A tryptophan on a strand of a bacterial phospholipase D family protein marks one end of the site where a 63-residue minibinder is modelled. Every structure and binding outcome here is computed, and none is measured.

The target sequence is: MRKKSIHVAAYSFTSKPIATALYMASIRGVDVKVIADKKSNSGKYSAVNYLANHNVPVRLNGNYPIFHHKFMVIDGVSLETGSFNYSAAAASKNAENVLLLWNVPQIAANYDNEWNKLWNEATLIKPNY

The starting binder is: MTDREKRERKLRRILNKIKNAGAEIFYKKGQIIIKRDITGKEYIDFIEFFILMPDFPDIIEEV

That tryptophan is the target's Trp102, and the binder's second helix lies across the largely hydrophobic surface beside it. Each trial mutates the template, meaning the best binder so far.

Problem: Is the Y43R/L52D variant predicted to bind worse than the template?

Solution: Yes, worse, and it cannot be placed reliably. The binder's Tyr43, in the second helix, hydrogen-bonds to the target's Glu80 and rests against Phe84, Tyr86 and Val98. Arginine may be a poor substitute for a ring there. However, the binder's Leu52, which grazes the target's Arg28, changes too, so neither mutation can be singled out.

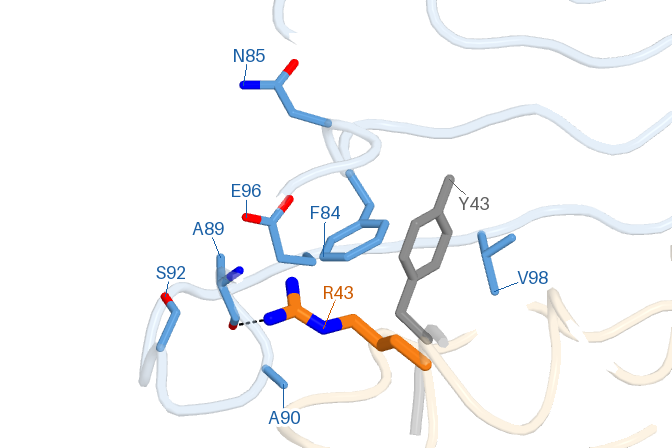
Y43R near the target's Phe84, Glu96 and Val98, with the old side chain gray, the new one orange and target residues blue. Here and below, any dashes link polar atoms that lie close in one sampled model; the text follows the consensus of the predictions, so the two can differ.

Problem: How does D3E/I32F/M53A alter the modelled interaction?

Solution: It leaves the interaction about the same. In the template, first-helix Asp3 brushes the target's Arg28, second-strand Ile32 meets its Leu100, and second-helix Met53 meets its Trp102. The variant's pose is uncertain, so we cannot tell whether these changes are harmless or cancel out.

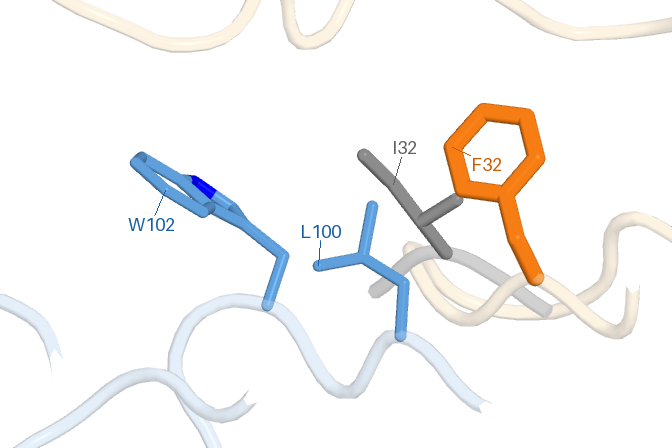
I32F beside the target's Leu100 and Trp102.

Problem: What is the expected effect of I34V/F50Y on binding?

Solution: It is expected to diminish binding, and no dependable pose emerges. The binder's helical Phe50 nestles among the target's Met72, Ile74, Ser78, Leu79, Glu80 and Leu100, where an added hydroxyl could be costly to bury. I34V also shortens a strand residue that only skims the target's Val98.

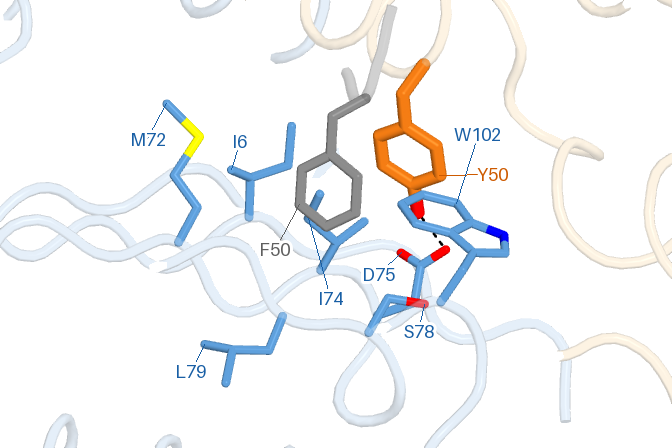
F50Y among the target's Met72, Ile74, Ser78 and Leu79.

Problem: What happens to predicted affinity when I44F/F49K is introduced?

Solution: It falls, and the placement is doubtful. Both positions lie in the binder's second helix, where Ile44 touches the target's Pro17 and Phe49 has no lasting target contact. A ring at 44 may be too bulky, or a charge at 49 may disturb the binder itself.

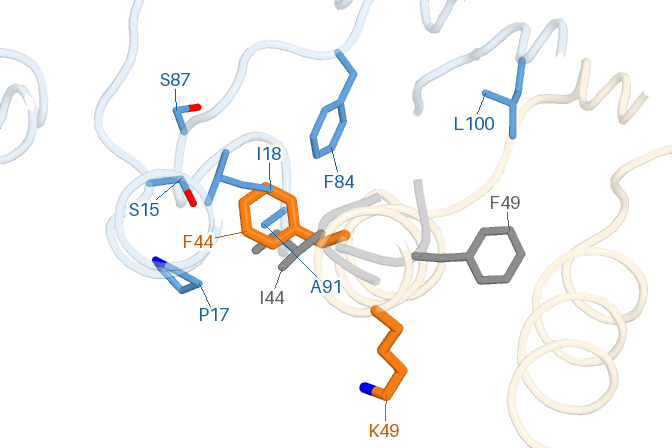
I44F and F49K, with the target's Pro17, Ile18, Phe84 and Leu100.

Problem: Is the R36A/I44T/F49M variant predicted to bind worse than the template?

Solution: No, it is far better. The binder's Arg36 only grazed the target's Glu96 and Asn97, whereas Ala36 forms a backbone hydrogen bond with its Val98. Further along, the binder's Gly30 and Gln31 gain hydrogen bonds to the target's Asn103. The binder's Thr44 keeps the contact with the target's Pro17, and Met49 just reaches the target's Leu100.

Removing the long arginine plausibly lets the binder's second strand pair more closely with the target's strand, though the three mutations are not tested separately. This variant becomes the template.

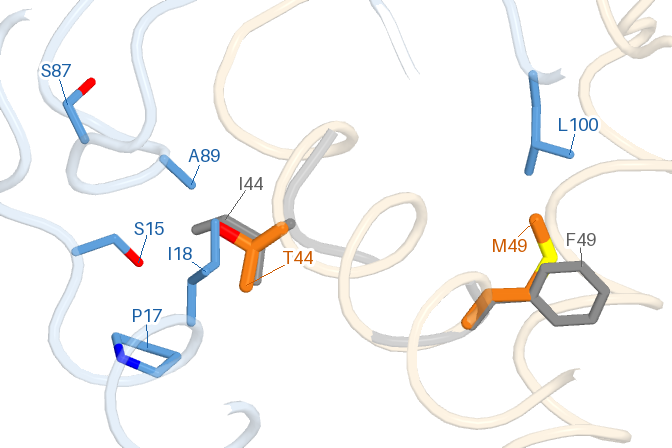
I44T and F49M, with the target's Pro17, Ile18 and Leu100.

Problem: How does I32L/I34V/I38E alter the modelled interaction?

Solution: The interaction is greatly diminished, with no trustworthy pose. The template's Ile32, Ile34 and Ile38 pair backbone to backbone with the target's Trp102, Leu100 and Glu96, respectively, and pack against them. Glutamate at 38 might be repelled by the target's Glu96, and valine at 34 offers less hydrophobic surface.

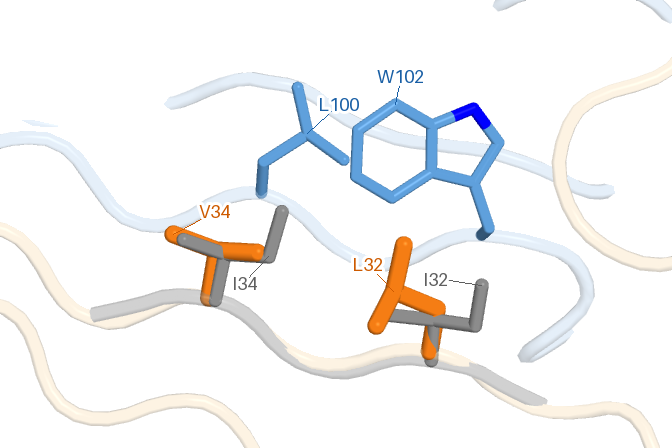
I32L and I34V against the target's Leu100 and Trp102.

Problem: What is the expected effect of Q31H/I38P on binding?

Solution: It is expected to diminish binding sharply, and the pose is unresolved. At one end of the binder's strand, Gln31 hydrogen-bonds to the backbone of the target's Asn103, which histidine may not manage. At the other, proline removes the backbone NH of Ile38 and probably distorts its pairing with the target's Glu96.

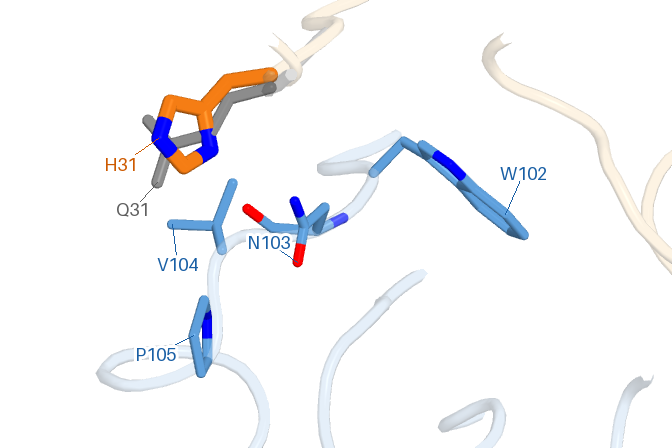
Q31H near the target's Asn103 and Val104.

Problem: What happens to predicted affinity when Q31L/D37R/T39S is introduced?

Solution: It falls steeply, and the variant cannot be positioned with confidence. Leucine cannot make the side-chain hydrogen bond from the binder's Gln31 to the target's Asn103, which may explain the loss. The other strand residues replaced, Asp37 and Thr39, have only glancing contacts, but their mutations could contribute.

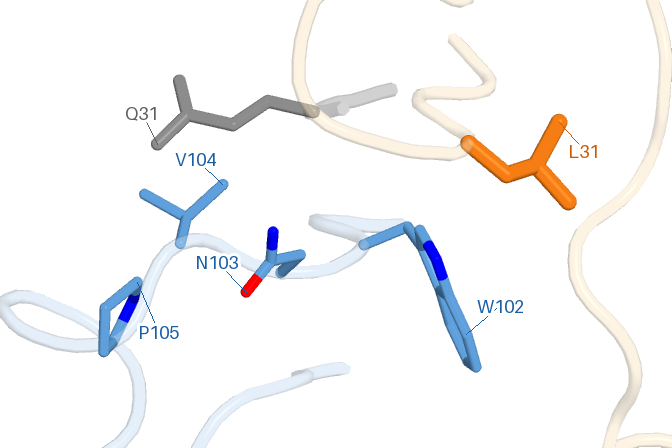
Q31L, laid onto the earlier design's pose, near the target's Asn103 and Val104.

Problem: Is the A36G/P54A variant predicted to bind worse than the template?

Solution: Yes, far worse. The binder's Gly36 loses the backbone bond to the target's Val98, perhaps because glycine makes the strand too flexible. In the second helix, Ala54 still touches the target's Ile74 but gives up proline's contact with the target's Trp102. Both parts of the interface lose something.

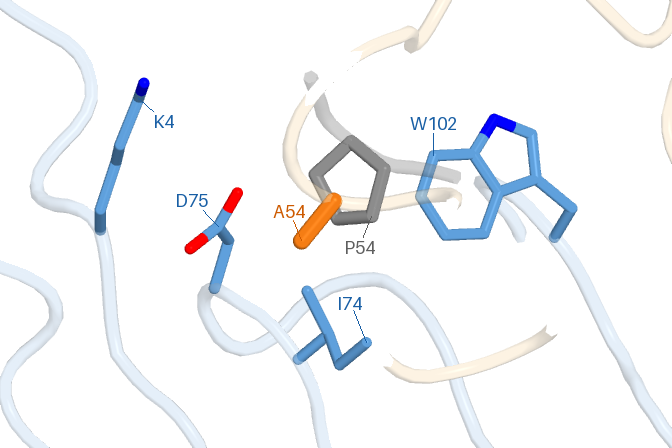
P54A near the target's Ile74 and Trp102.

Problem: How does I32L/P54I alter the modelled interaction?

Solution: The interaction is enhanced. The binder's Ile54 leaves the target's Trp102 but keeps Ile74, reaches Lys4, Ile6 and Val30, and makes a backbone hydrogen bond to Lys4. A larger hydrophobic side chain seems to fill this patch better.

The binder's Leu32 retains its backbone bond to the target's Trp102 while losing the packing, and Lys41 gains a backbone bond to the target's Ser92. Both mutations pass into the template.

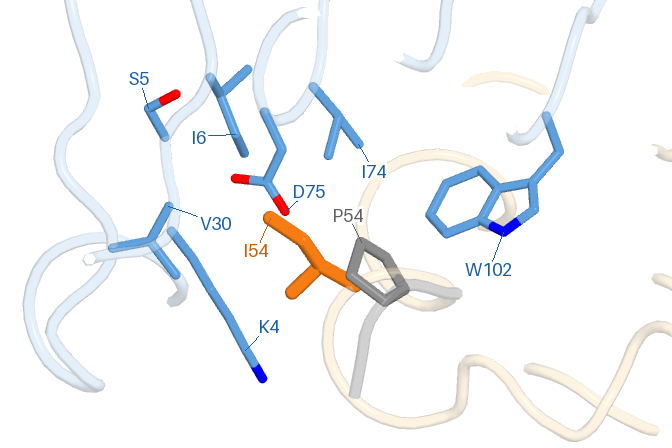
P54I among the target's Lys4, Ile6, Val30 and Ile74.

Problem: What is the expected effect of L32V/I34V/I60N on binding?

Solution: It is expected to diminish binding greatly. Both valines keep their backbone bonds and pack against their target partners, Trp102 and Leu100. In the binder's third helix, however, Asn60 loses the contact that isoleucine made with the target's Trp102, and Ile54 slips off the target's Ile6. Lost hydrophobic cover is a plausible cause.

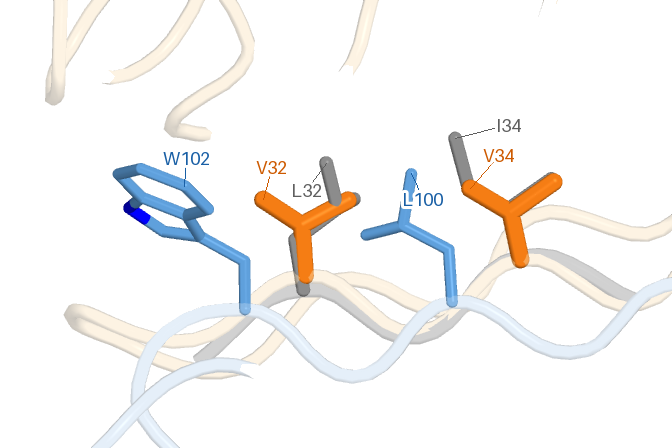
L32V and I34V beside the target's Leu100 and Trp102.

Problem: What happens to predicted affinity when K35R/D55R is introduced?

Solution: It falls. The binder's Asp55, in the second helix, forms a salt bridge with the target's Arg28, and Arg55 replaces this with two neighbouring positive charges. On the strand, Arg35 packs against the target's Leu99, which lysine only brushed, but that apparently does not compensate.

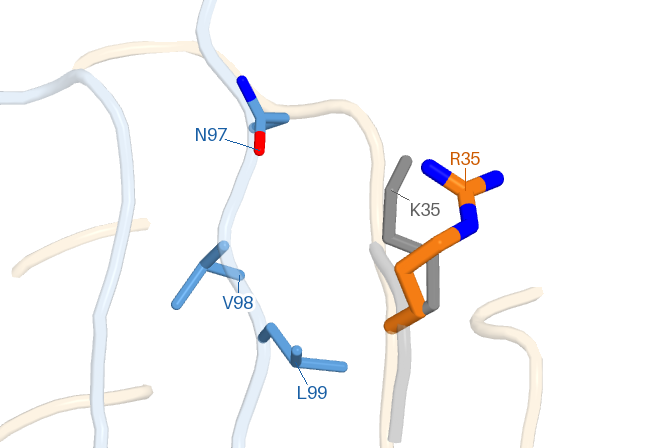
K35R alongside the target's Asn97, Val98 and Leu99.

Problem: Is the I33Y/F46W variant predicted to bind worse than the template?

Solution: Yes, worse. On the binder's strand, Tyr33 keeps the target's Leu101 and adds Val104. In the helix, Phe46 touches the target's Glu80, Val98 and Leu100, but Trp46 retains only Val98. The binder's Ile54 also loses the target's Ile6, suggesting that the larger ring unseats the helix.

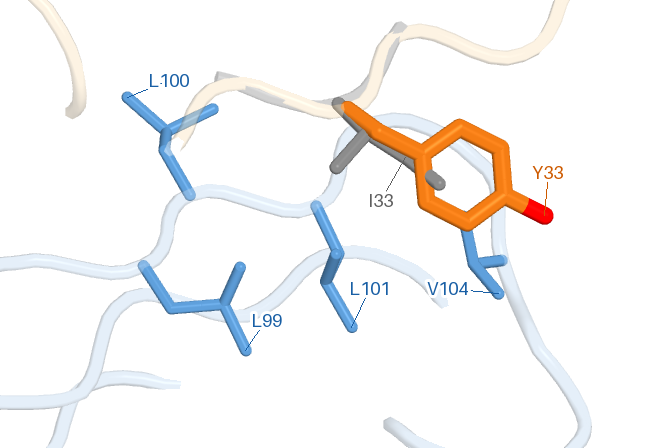
I33Y near the target's Leu101 and Val104.

Problem: How does I33L/A36L alter the modelled interaction?

Solution: The interaction is diminished. The binder's Leu33 still meets the target's Leu101, and Leu36 still pairs with its Val98, so the local contacts do not explain the result. Elsewhere, the binder's Ile38, Lys41 and Ile51 lose the target's Val98, Ser92 and Ile6, respectively, which suggests a shift in seating.

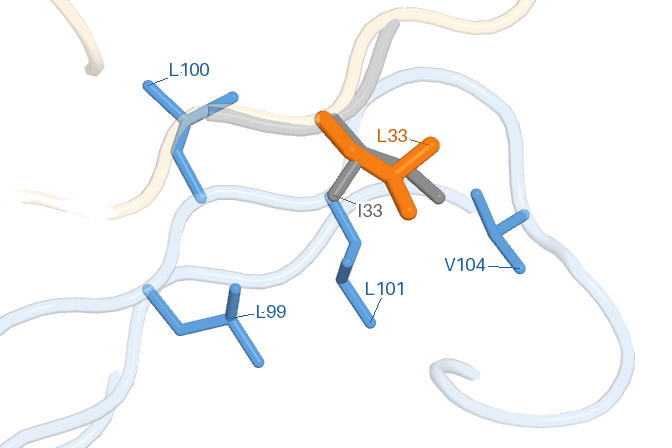
I33L near the target's Leu99 and Leu101.

Problem: What is the expected effect of N20K/T44V on binding?

Solution: It is expected to enhance binding. The binder's Val44 keeps the target's Pro17 and adds Ile18 and Phe84. Valine resembles threonine with a methyl in place of the hydroxyl, which should suit these nonpolar neighbours. Position 20, in the first helix, has no stable target contact before or after, so T44V is the likelier cause. The template takes both mutations.

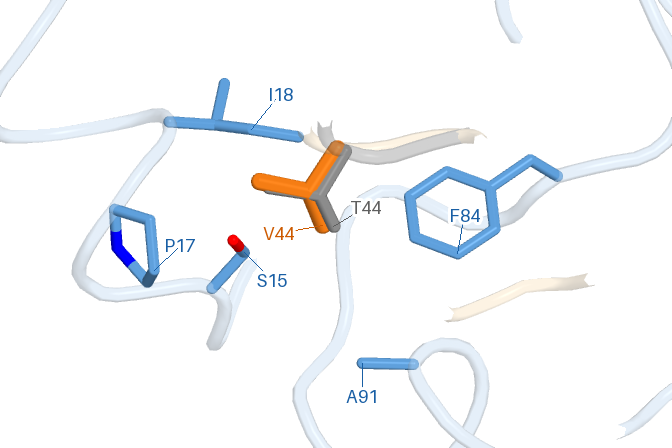
T44V among the target's Pro17, Ile18 and Phe84.

Problem: What happens to predicted affinity when A36L/V44Y is introduced?

Solution: It falls. The binder's Tyr44 touches the target's Pro17 and Ile18 but loses Phe84. Leu36 keeps its backbone bond, yet the binder's Thr39, Gly40 and Lys41 lose their contacts with the target's loop from Ser92 to Asn94. Extra bulk at either position could be responsible.

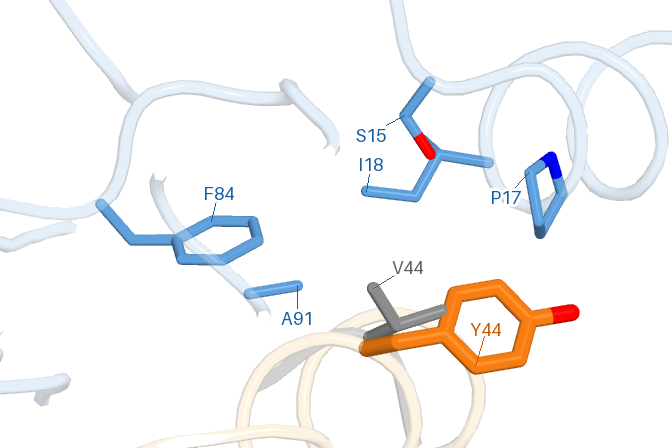
V44Y near the target's Pro17, Ile18 and Phe84.

Problem: Is the A36L/I54R variant predicted to bind worse than the template?

Solution: Yes, far worse. The binder's Arg54 gains a salt bridge to the target's Asp75 and keeps Val30 and Ile74, but loses Lys4 and Ile6. The ion pair seems a poor trade for that packing. Leu36 again keeps its backbone bond, and Lys41 again loses the target's Ser92, as in every variant carrying A36L.

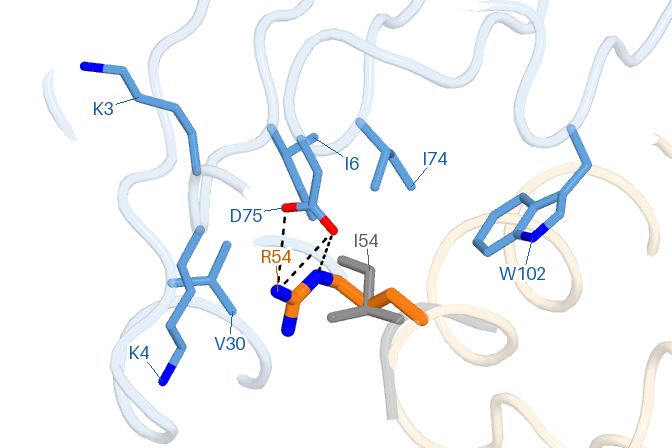
I54R near the target's Val30, Ile74 and Asp75.

The best design carries N20K/I32L/R36A/I44V/F49M/P54I. It is predicted to bind far better than the starting binder, and its interface is modelled with confidence.

Its sequence is: MTDREKRERKLRRILNKIKKAGAEIFYKKGQLIIKADITGKEYVDFIEMFILMIDFPDIIEEV

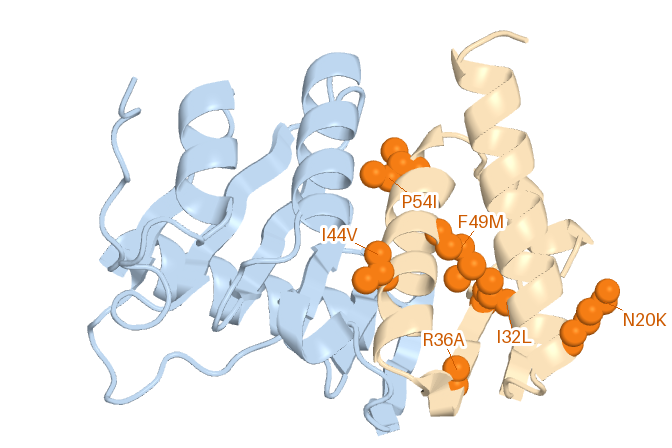
The final complex, with the target pale blue, the binder pale orange and side chains that differ from the start as orange spheres.

For this target, the predictions favor a binder strand that pairs through positions 32, 34, 36 and 38 with the target's Trp102, Leu100, Val98 and Glu96. They favor alanine at 36 over arginine, leucine or glycine, isoleucine at 34 and 38, and a hydrogen-bonding glutamine at 31.

Along the binder's helix, they favor aromatic Tyr43, Phe46 and Phe50, compact nonpolar Val44, and hydrophobic Ile47, Ile51 and Ile54. The binder's Asp55 complements the target's Arg28, while Ile60 covers its Trp102.

Since mutations always come in groups, each preference is an inference. The predictions weigh against proline or a negative charge at 38, rings at 44, enlarged rings at 46 or 50, arginine at 43, 54 or 55, and a polar residue at 60.